# Designing a nanobody against a LytTR family DNA-binding domain-containing protein

Target, from Erythrobacteraceae: MSPVRGDDTVRPKAAKLIYRLRTAIGSDLIALEMEDHYVRAHTVLGSELVLMRMRDAVAELDSLEGEQVHRSWWVARDSVTGVKRDGRNVRLQLEGGLEAPVARARLAELKQAGWL

Starting nanobody, numbered sequentially along its chain: QVQLQESGGGLVQAGGSLRLSCAASGSDFSSRITGWYRQAPGKLRELVAAISVKGRTAYADSVKGRFTISRDNAKNTVYLQMNSLKAEDTAVYYCNAHRYEDGELQDYWGQGTQVTVSS

This is the structural model for those sequences.
């Protein structure tokens, strides 16, 4: 089980979620995906489940450029390779073939921010 | 299906260099994240280097500054240039390629090539 940092007197480095991940999957984050009570961190090298809430995981990524594009998905900006639109459904295409849905409520903001 | 074949391993003196190649055959190589892992006797397989579809690279701390990963999509080949080799780099080196298809990880490994660094 990956530990949660419990030292309140030391501010963690930006992107402290990275320190929860096994070195076998590296630190080049593509996306976070919600899975039941876990967040799955997808990196260039693989994926790993971390026992935490999506909100808390995203808060640990404040130095890394990305967006929570869906209630169940956070996406690193540098990982996006394209946008797929099928009628009203928008999906971000990510490095390595992963795809993240974009919540309809987020479409206007993400378009304005240059994600779409 | 993807088949991966490593080459370029061998015996080398400490401080020397080797270049590993991994030739891929089968389905679309350019859409896959590729990399090199190594496994020494009695140890777990560990990341050495990876290169993404967009060319982003990742390196294990123990090899940063000494090893360089690159890829040539026209030749369906990924390379690992290994400089300033140390005895600790002795291992079987494996090529890996992976991609998600319909949410499922498709993960391929080569058979490995031995690198032995003598002091």
């Amino acid at each position: 089980m990956s530990p949660v940092r419990g030292d309140d007197t030391v501010r963690p480095k930006a992107a402290k979620l990275i320190y929860r991940l096994r070195t076998a999957i590296g630190s080049d984050l593509i996306a976070l995906e919600m899975e039941d009570h876990y967040v799955r961190a997808h990196t260039v090298l693989g994926s790993e489940l971390v026992l935490m809430r999506m909100r808390d995981a995203v808060a640990e990524l404040d130095s890394l450029e990305g967006e929570q594009v869906h209630r169940s998905w956070w996406v690193a900006r540098d990982s996006v390779t394209g946008v797929k639109r099928d009628g009203r459904n928008v999906r971000l295409q990510l490095e390595g073939g992963l795809e993240a849905p974009v919540a309809r409520a987020r479409l206007a903001e993400l378009k304005q921010a240059g994600w779409l | 299906q993807v088949q991966l074949q490593e080459s370029g391993g061998g015996l080398v003196q400490a401080g020397g260099s080797l270049r590993l190649s991994c030739a891929a055959s089968g389905s679309d190589f350019s859409s896959r994240i590729t990399g090199w892992y190594r496994q020494a006797p009695g140890k777990l397989r560990e990341l050495v280097a990876a290169i993404s579809v967009k060319g982003r690279t990742a390196y294990a701390d123990s090899v940063k500054g000494r090893f360089t990963i690159s890829r040539d999509n026209a030749k369906n080949t990924v390379y690992l240039q290994m400089n300033s080799l140390k005895a600790e780099d002795t291992a079987v080196y494996y090529c890996n390629a992976h991609r998600y298809e319909d949410g499922e990880l498709q993960d391929y490994w080569g058979q490995g090539t031995q690198v032995t660094v003598s002091s």

Every structure and binding outcome here is predicted by computation, and none has been measured.

## Step 1: R99S

What is the likely effect of R99S?

Result: A predicted loss in binding. The binder's R99, in CDR3, rests against target G97. With serine, the model cannot place the binder reliably, perhaps because the long side chain helps seat the loop. The starting design stays.

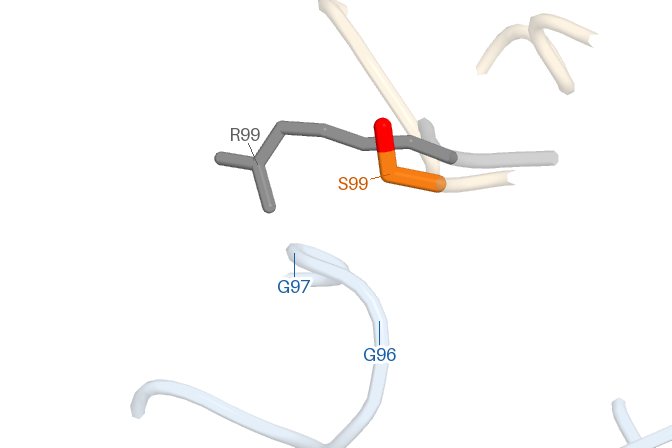
R99S beside target G96 and G97, with the old side chain gray, the new one orange and target residues blue. Dashes in these pictures mark polar contacts in a single prediction; the discussion ignores those that don't recur across predictions.

## Step 2: I33T

Would an I33T variant beat the starting design?

Result: Probably not; it is predicted to fall short. In CDR1, I33 packs against target V44 and G96. Threonine leaves the docking uncertain, suggesting that a smaller, more polar side chain suits this nonpolar spot poorly.

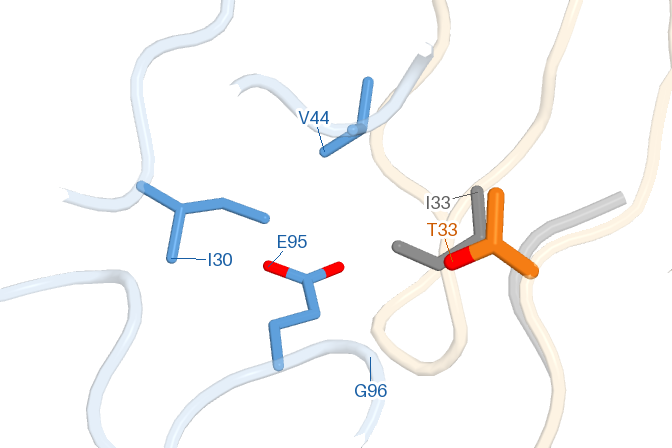
I33T with target I30, V44, E95 and G96.

## Step 3: S52F, H98F and Y100S

Before ordering S52F, H98F and Y100S together, should we expect better or worse binding?

Result: Worse, by prediction. In CDR2, S52 touches target V44 and hydrogen-bonds to E95. In CDR3, H98 bonds to the target's V44 backbone and touches L45, while Y100 lies against G97 and L98 and bonds to G96. Phenylalanine cannot make those side-chain hydrogen bonds, and serine lacks tyrosine's ring. No dependable pose emerges, and no single swap can be blamed.

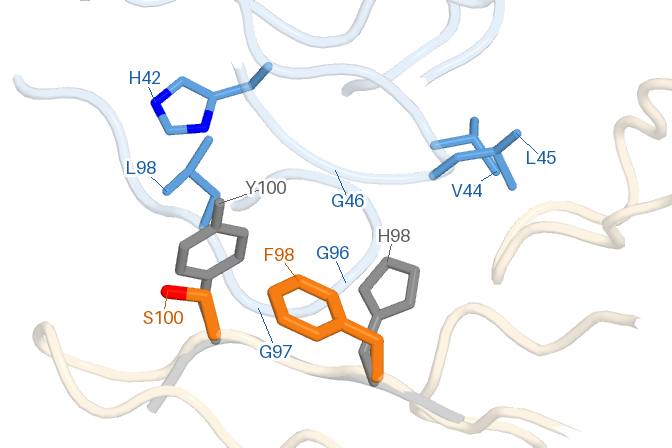
Y100S and H98F, laid onto the earlier pose, near target V44, L45, G96 and L98.

## Step 4: A58V

Would A58V compromise the binder's hold?

Result: Unlikely; the predicted hold tightens greatly. A58, in CDR2, only grazes target D28. Valine also brushes V44 and L45, while the binder's A50 loses its contact with L45. Extra nonpolar surface plausibly suits that patch, though such light contacts hardly explain so large a gain. A58V is carried forward.

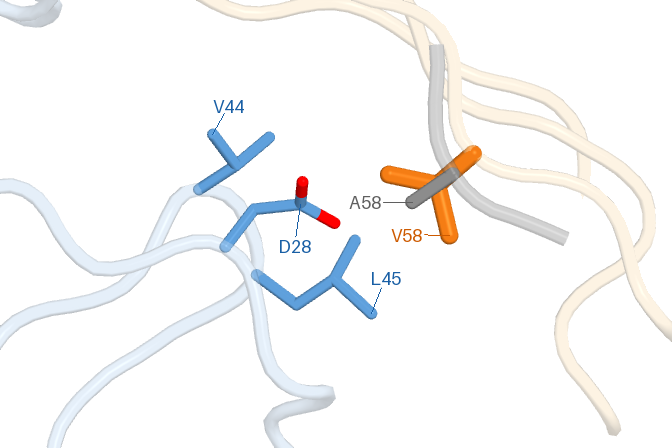
A58V with target D28, V44 and L45.

## Step 5: K54G

Is K54G worse at binding than the best design so far?

Result: Yes, it is predicted to be worse. K54, in CDR2, hydrogen-bonds to the target backbone at D78 and V80 and packs against T81 and E95. Glycine keeps only a backbone bond to E95, so the lysine's contacts appear to matter in this design.

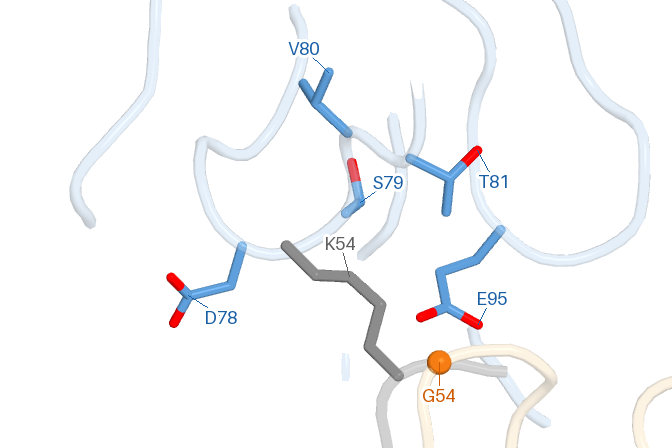
K54G with target D78, V80, T81 and E95.

## Step 6: K54G, H98Y and Y100H

If we swap in K54G, H98Y and Y100H, does the binder hold on differently?

Result: Yes, its modelled hold weakens. G54 again loses the lysine's contacts. Y98 extends the histidine's backbone bonding from target V44 to T43 and G46. Y100 by now bonds to and packs against target H42; H100 loses both contacts but stays near G96 to L98.

The pose shifts, bringing binder V53 against target E95 and binder V58 against V44 and L45. The added contacts do not rescue the combination, and the CDR3 swaps cannot be judged separately.

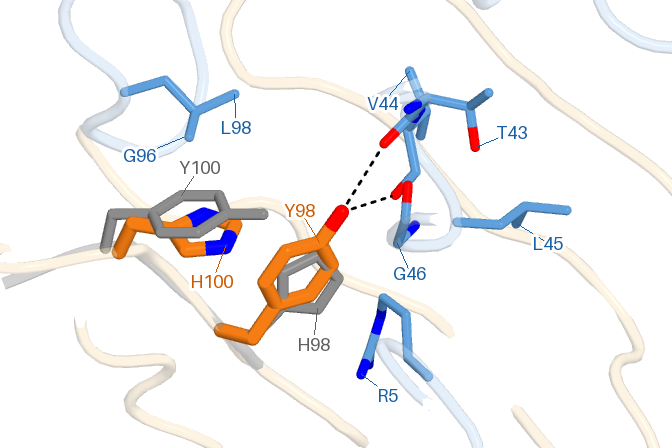
Y100H and H98Y, with the old binder laid onto the new pose, near target T43 to G46, G96 and L98.

## Step 7: V53D

What is V53D likely to do?

Result: It brings a large predicted gain. V53, in CDR2, only skims target E95 and G96. Aspartate packs against E95 and hydrogen-bonds to the G96 backbone, which valine's side chain cannot do. That bond may explain the gain despite the neighbouring negative charge.

Binder S52 moves its packing from target V44 to E95, binder V58 settles against V44, and K54 loses its backbone bond to E95. V53D is carried forward.

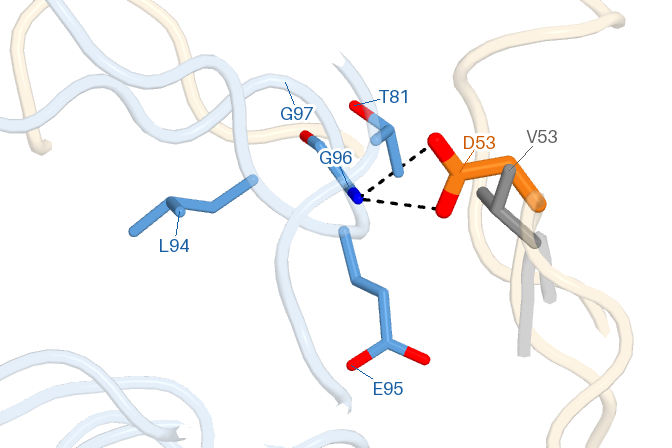
V53D with target L94, E95, G96 and G97.

## Step 8: K54G

Built with D53 in place, would K54G beat the best design so far?

Result: Probably not; they are predicted to be even. Glycine gives up the bonds to target D78 and V80 and only grazes T81 and E95. However, binder S31 gains a backbone bond to target G97, and binder R56 meets target D78. These contacts, or D53's, may cushion a swap that was costly in step 5. K54 stays.

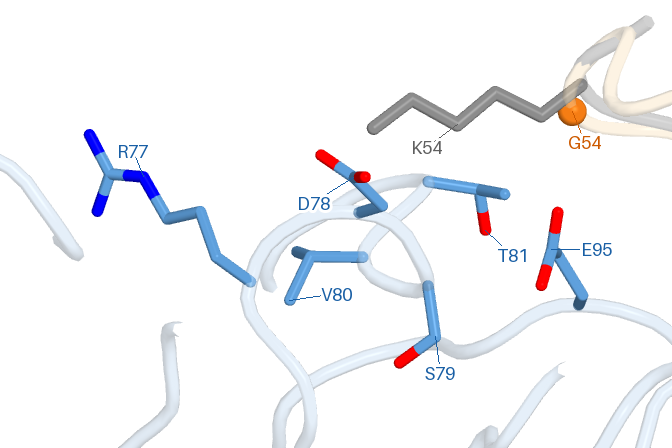
K54G with target D78, V80, T81 and E95.

## Step 9: S31N

Should someone ordering S31N expect better or worse binding?

Result: Neither; predicted binding is about the same. S31, in CDR1, sits at the fringe of target G96 and G97. The larger asparagine packs against G97, but that contact seems to add little. S31 stays.

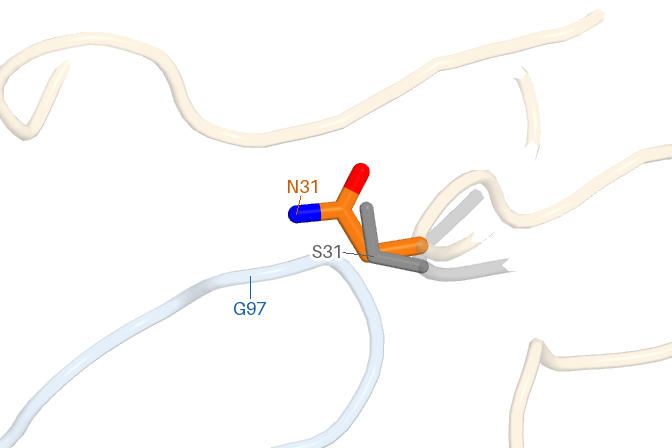
S31N beside target G97.

## Step 10: S52T

Is S52T likely to loosen the binder's grip?

Result: No, the predicted grip is unchanged. Threonine keeps a hydroxyl, preserving serine's hydrogen bond and packing with target E95. Its extra methyl group allows contact with target V44, without evident benefit. The swap is not kept here.

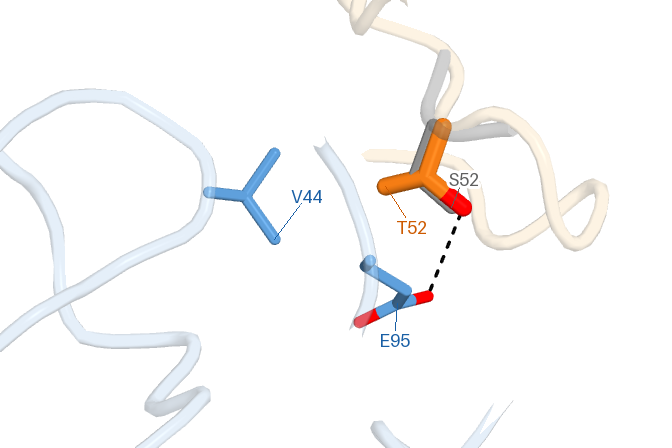
S52T with target V44 and E95.

## Step 11: I33V, S52N and R56I

Does the variant with I33V, S52N and R56I bind worse than the best design so far?

Result: Yes, far worse in the prediction. All three original residues contact target E95: I33 by packing, S52 by a hydrogen bond and R56, in CDR2, by a salt bridge. R56 also touches target D28 and bonds to the L29 backbone. The variant has no credible docking. Losing the positive charge is a plausible cause, but it is not tested alone.

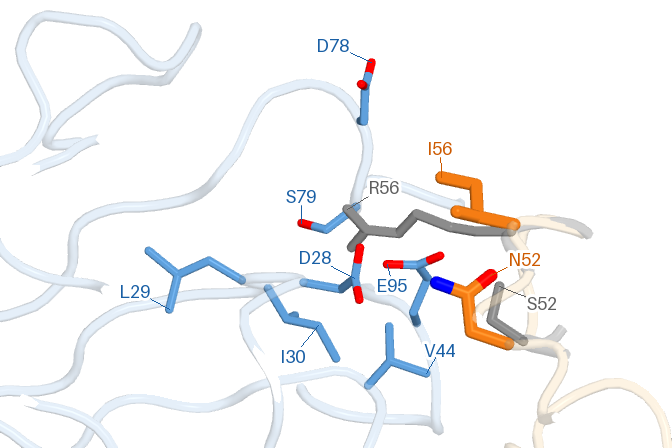
R56I and S52N, laid onto the earlier pose, near target D28, L29, V44 and E95.

## Step 12: I33V, S52V and R99L

Does swapping in I33V, S52V and R99L change the hold?

Result: Yes, the predicted hold drops sharply. Valine shortens the side chain at 33 that meets target V44, E95 and G96, and at 52 removes the hydroxyl that bonds to E95. Leucine replaces R99, which now only brushes target G96 and G97. The model cannot settle on a pose, and the swaps' shares in the loss are unknown.

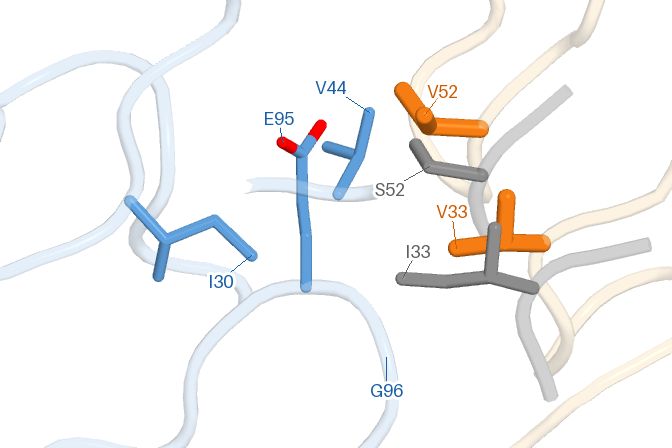
I33V and S52V with target I30, V44, E95 and G96.

## Step 13: S31N, I33V and L105D

What is the likely effect of combining S31N, I33V and L105D?

Result: A predicted loss. N31 packs against target G97 and gains a backbone bond to it, but V33 keeps only V44 of isoleucine's three target contacts. In CDR3, L105 grazes target G46, and D105 grazes G46 and S47. Binder H98 loses its bond to the V44 backbone. Since S31N alone is neutral, suspicion falls on the other swaps or their combination.

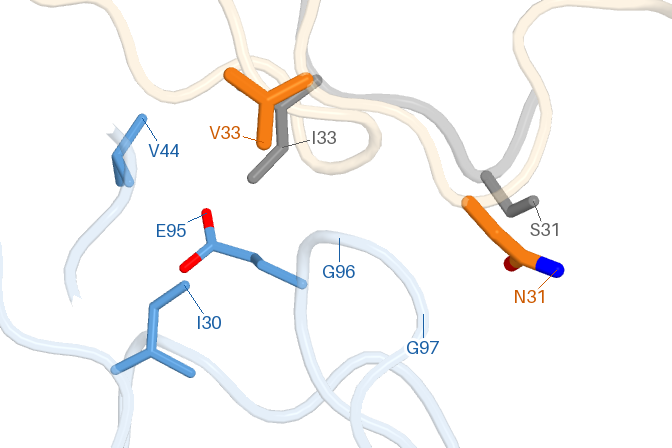
I33V and S31N with target V44, E95, G96 and G97.

## Step 14: S52H, K54N and V58T

Would a variant with S52H, K54N and V58T outdo the best design so far?

Result: No, it is predicted to fall far short. Histidine puts a ring where S52 bonds to target E95. Asparagine has less reach than the lysine bonding to target D78 and V80, and threonine adds polarity where V58 meets target D28 and V44. With the binder's placement uncertain, any of these could contribute.

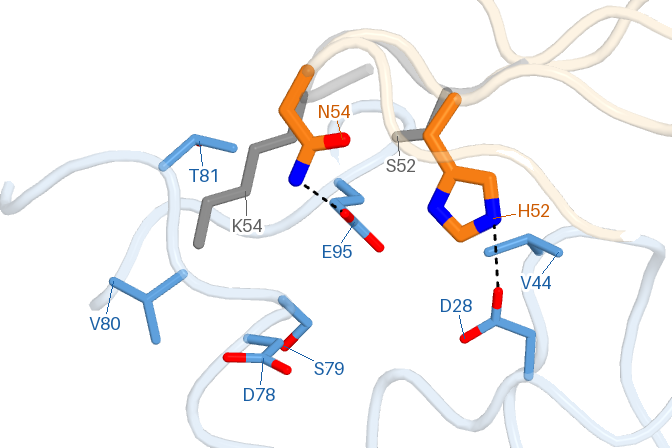
K54N and S52H with target V44, D78, V80, T81 and E95.

## Step 15: S31L

If we order S31L, do we expect binding to rise or fall?

Result: Neither; the prediction is about level. Leucine loses serine's light touch on target G96 and G97. The binder's R32, Y100 and L105 gain packing on target G96, G97 and G46 respectively, while V58 leaves target D28 and V44. These changes may offset each other. S31 stays.

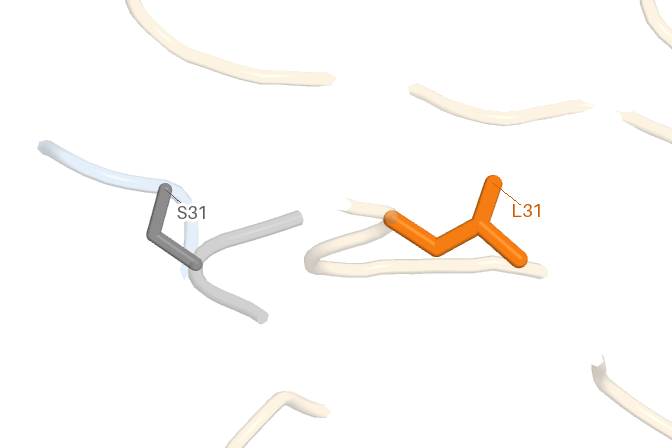
S31L, with the old binder laid onto the new pose and no target residue close enough to draw.

## Step 16: D53N

Would D53N weaken the hold on the target?

Result: Unlikely; the modelled hold is much the same. Asparagine loses the packing on target E95 but keeps the bond to the G96 backbone, and binder S31 gains a backbone bond to target G97. This suggests that hydrogen bonding matters more than charge at 53. D53 stays.

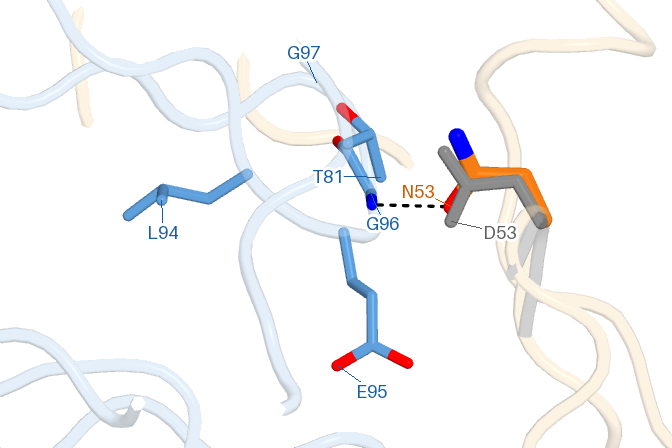
D53N with target E95, G96 and G97.

## Step 17: K54W

Is K54W a poorer binder than the best design so far?

Result: Yes, predicted binding is worse. Tryptophan still packs against target T81 and E95 but loses the bonds to D78 and V80. Glycine loses them at no cost in step 8, so the bulky ring may itself fit poorly.

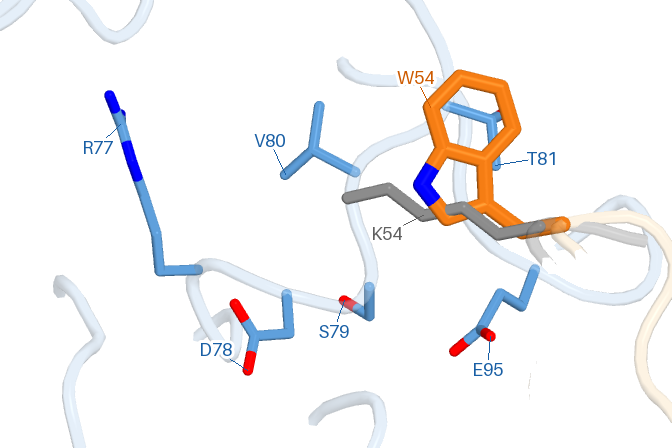
K54W with target D78, V80, T81 and E95.

## Step 18: L105G

With L105G swapped in, does the binder hold on any differently?

Result: Not really, according to the prediction. The faint contact with target G46 disappears. Binder Y100 gains a bond to the target's T43 backbone, while H98 loses its packing on target L45. The leucine seems to contribute little, but it stays.

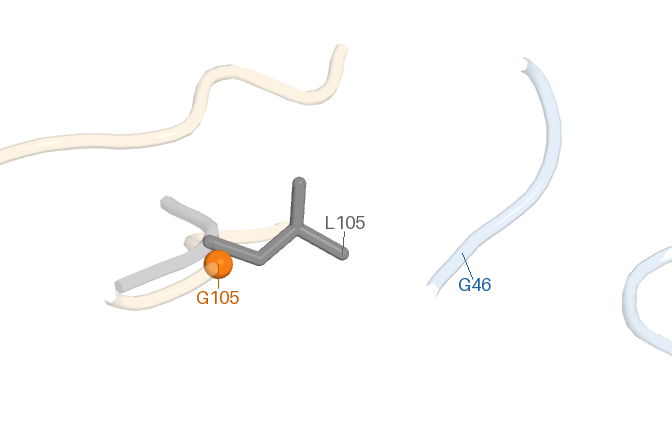
L105G beside target G46.

## Step 19: T34L, S52T and D107E

What are T34L, S52T and D107E likely to do together?

Result: They give a predicted gain. T52 again keeps the bond to target E95 and adds packing on V44. Positions 34, in CDR1, and 107, in CDR3, make no lasting target contact before or after. Since S52T alone is neutral, the contacts do not explain the gain; an indirect effect on loop shape is possible. All three swaps are carried forward.

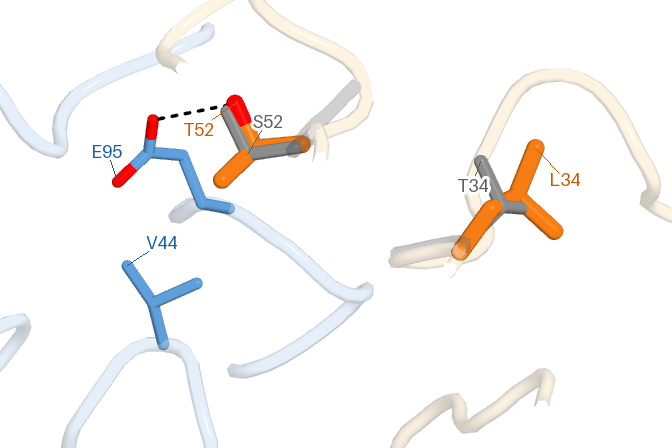
S52T and T34L, shown with target V44 and E95.

## The final design

The best design overall carries T34L, S52T, V53D, A58V and D107E. It is predicted to bind far better than the starting nanobody, with a confidently modelled interface.

Final sequence: QVQLQESGGGLVQAGGSLRLSCAASGSDFSSRILGWYRQAPGKLRELVAAITDKGRTVYADSVKGRFTISRDNAKNTVYLQMNSLKAEDTAVYYCNAHRYEDGELQEYWGQGTQVTVSS

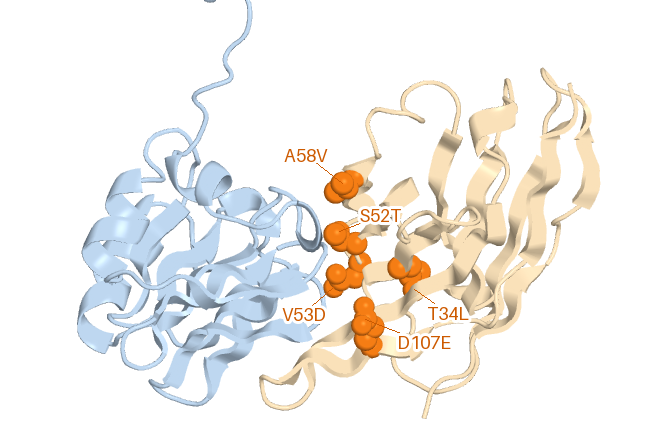
The final complex, with the target pale blue, the binder pale orange and the changed side chains as orange spheres.

## What this target wants from a binder

The predictions favor a binder that grips two target patches, V44 with L45 and the stretch from E95 to L98. Around the first, they favor nonpolar side chains: binder I33 and V58 against V44, and framework L47 against L45. Binder H98 adds a hydrogen bond to the V44 backbone.

At the second, the favored binder offers a small hydroxyl side chain at 52 and arginine at 56 for target E95, plus aspartate or asparagine at 53 for the G96 backbone. Binder Y100 spans target H42, G96 and L98. The case for R56, H98 and Y100 rests on contacts and combined swaps only.

Lysine suits binder position 54, though glycine matches it once D53 is present. Positions 31 and 105 tolerate the single swaps tried, and L34 and E107 are favored only as a set with T52.

The predictions argue against tryptophan at 54, serine at 99 and shrinking I33. Every combination that removes the hydroxyl at 52 also fares worse, so that group is safest kept.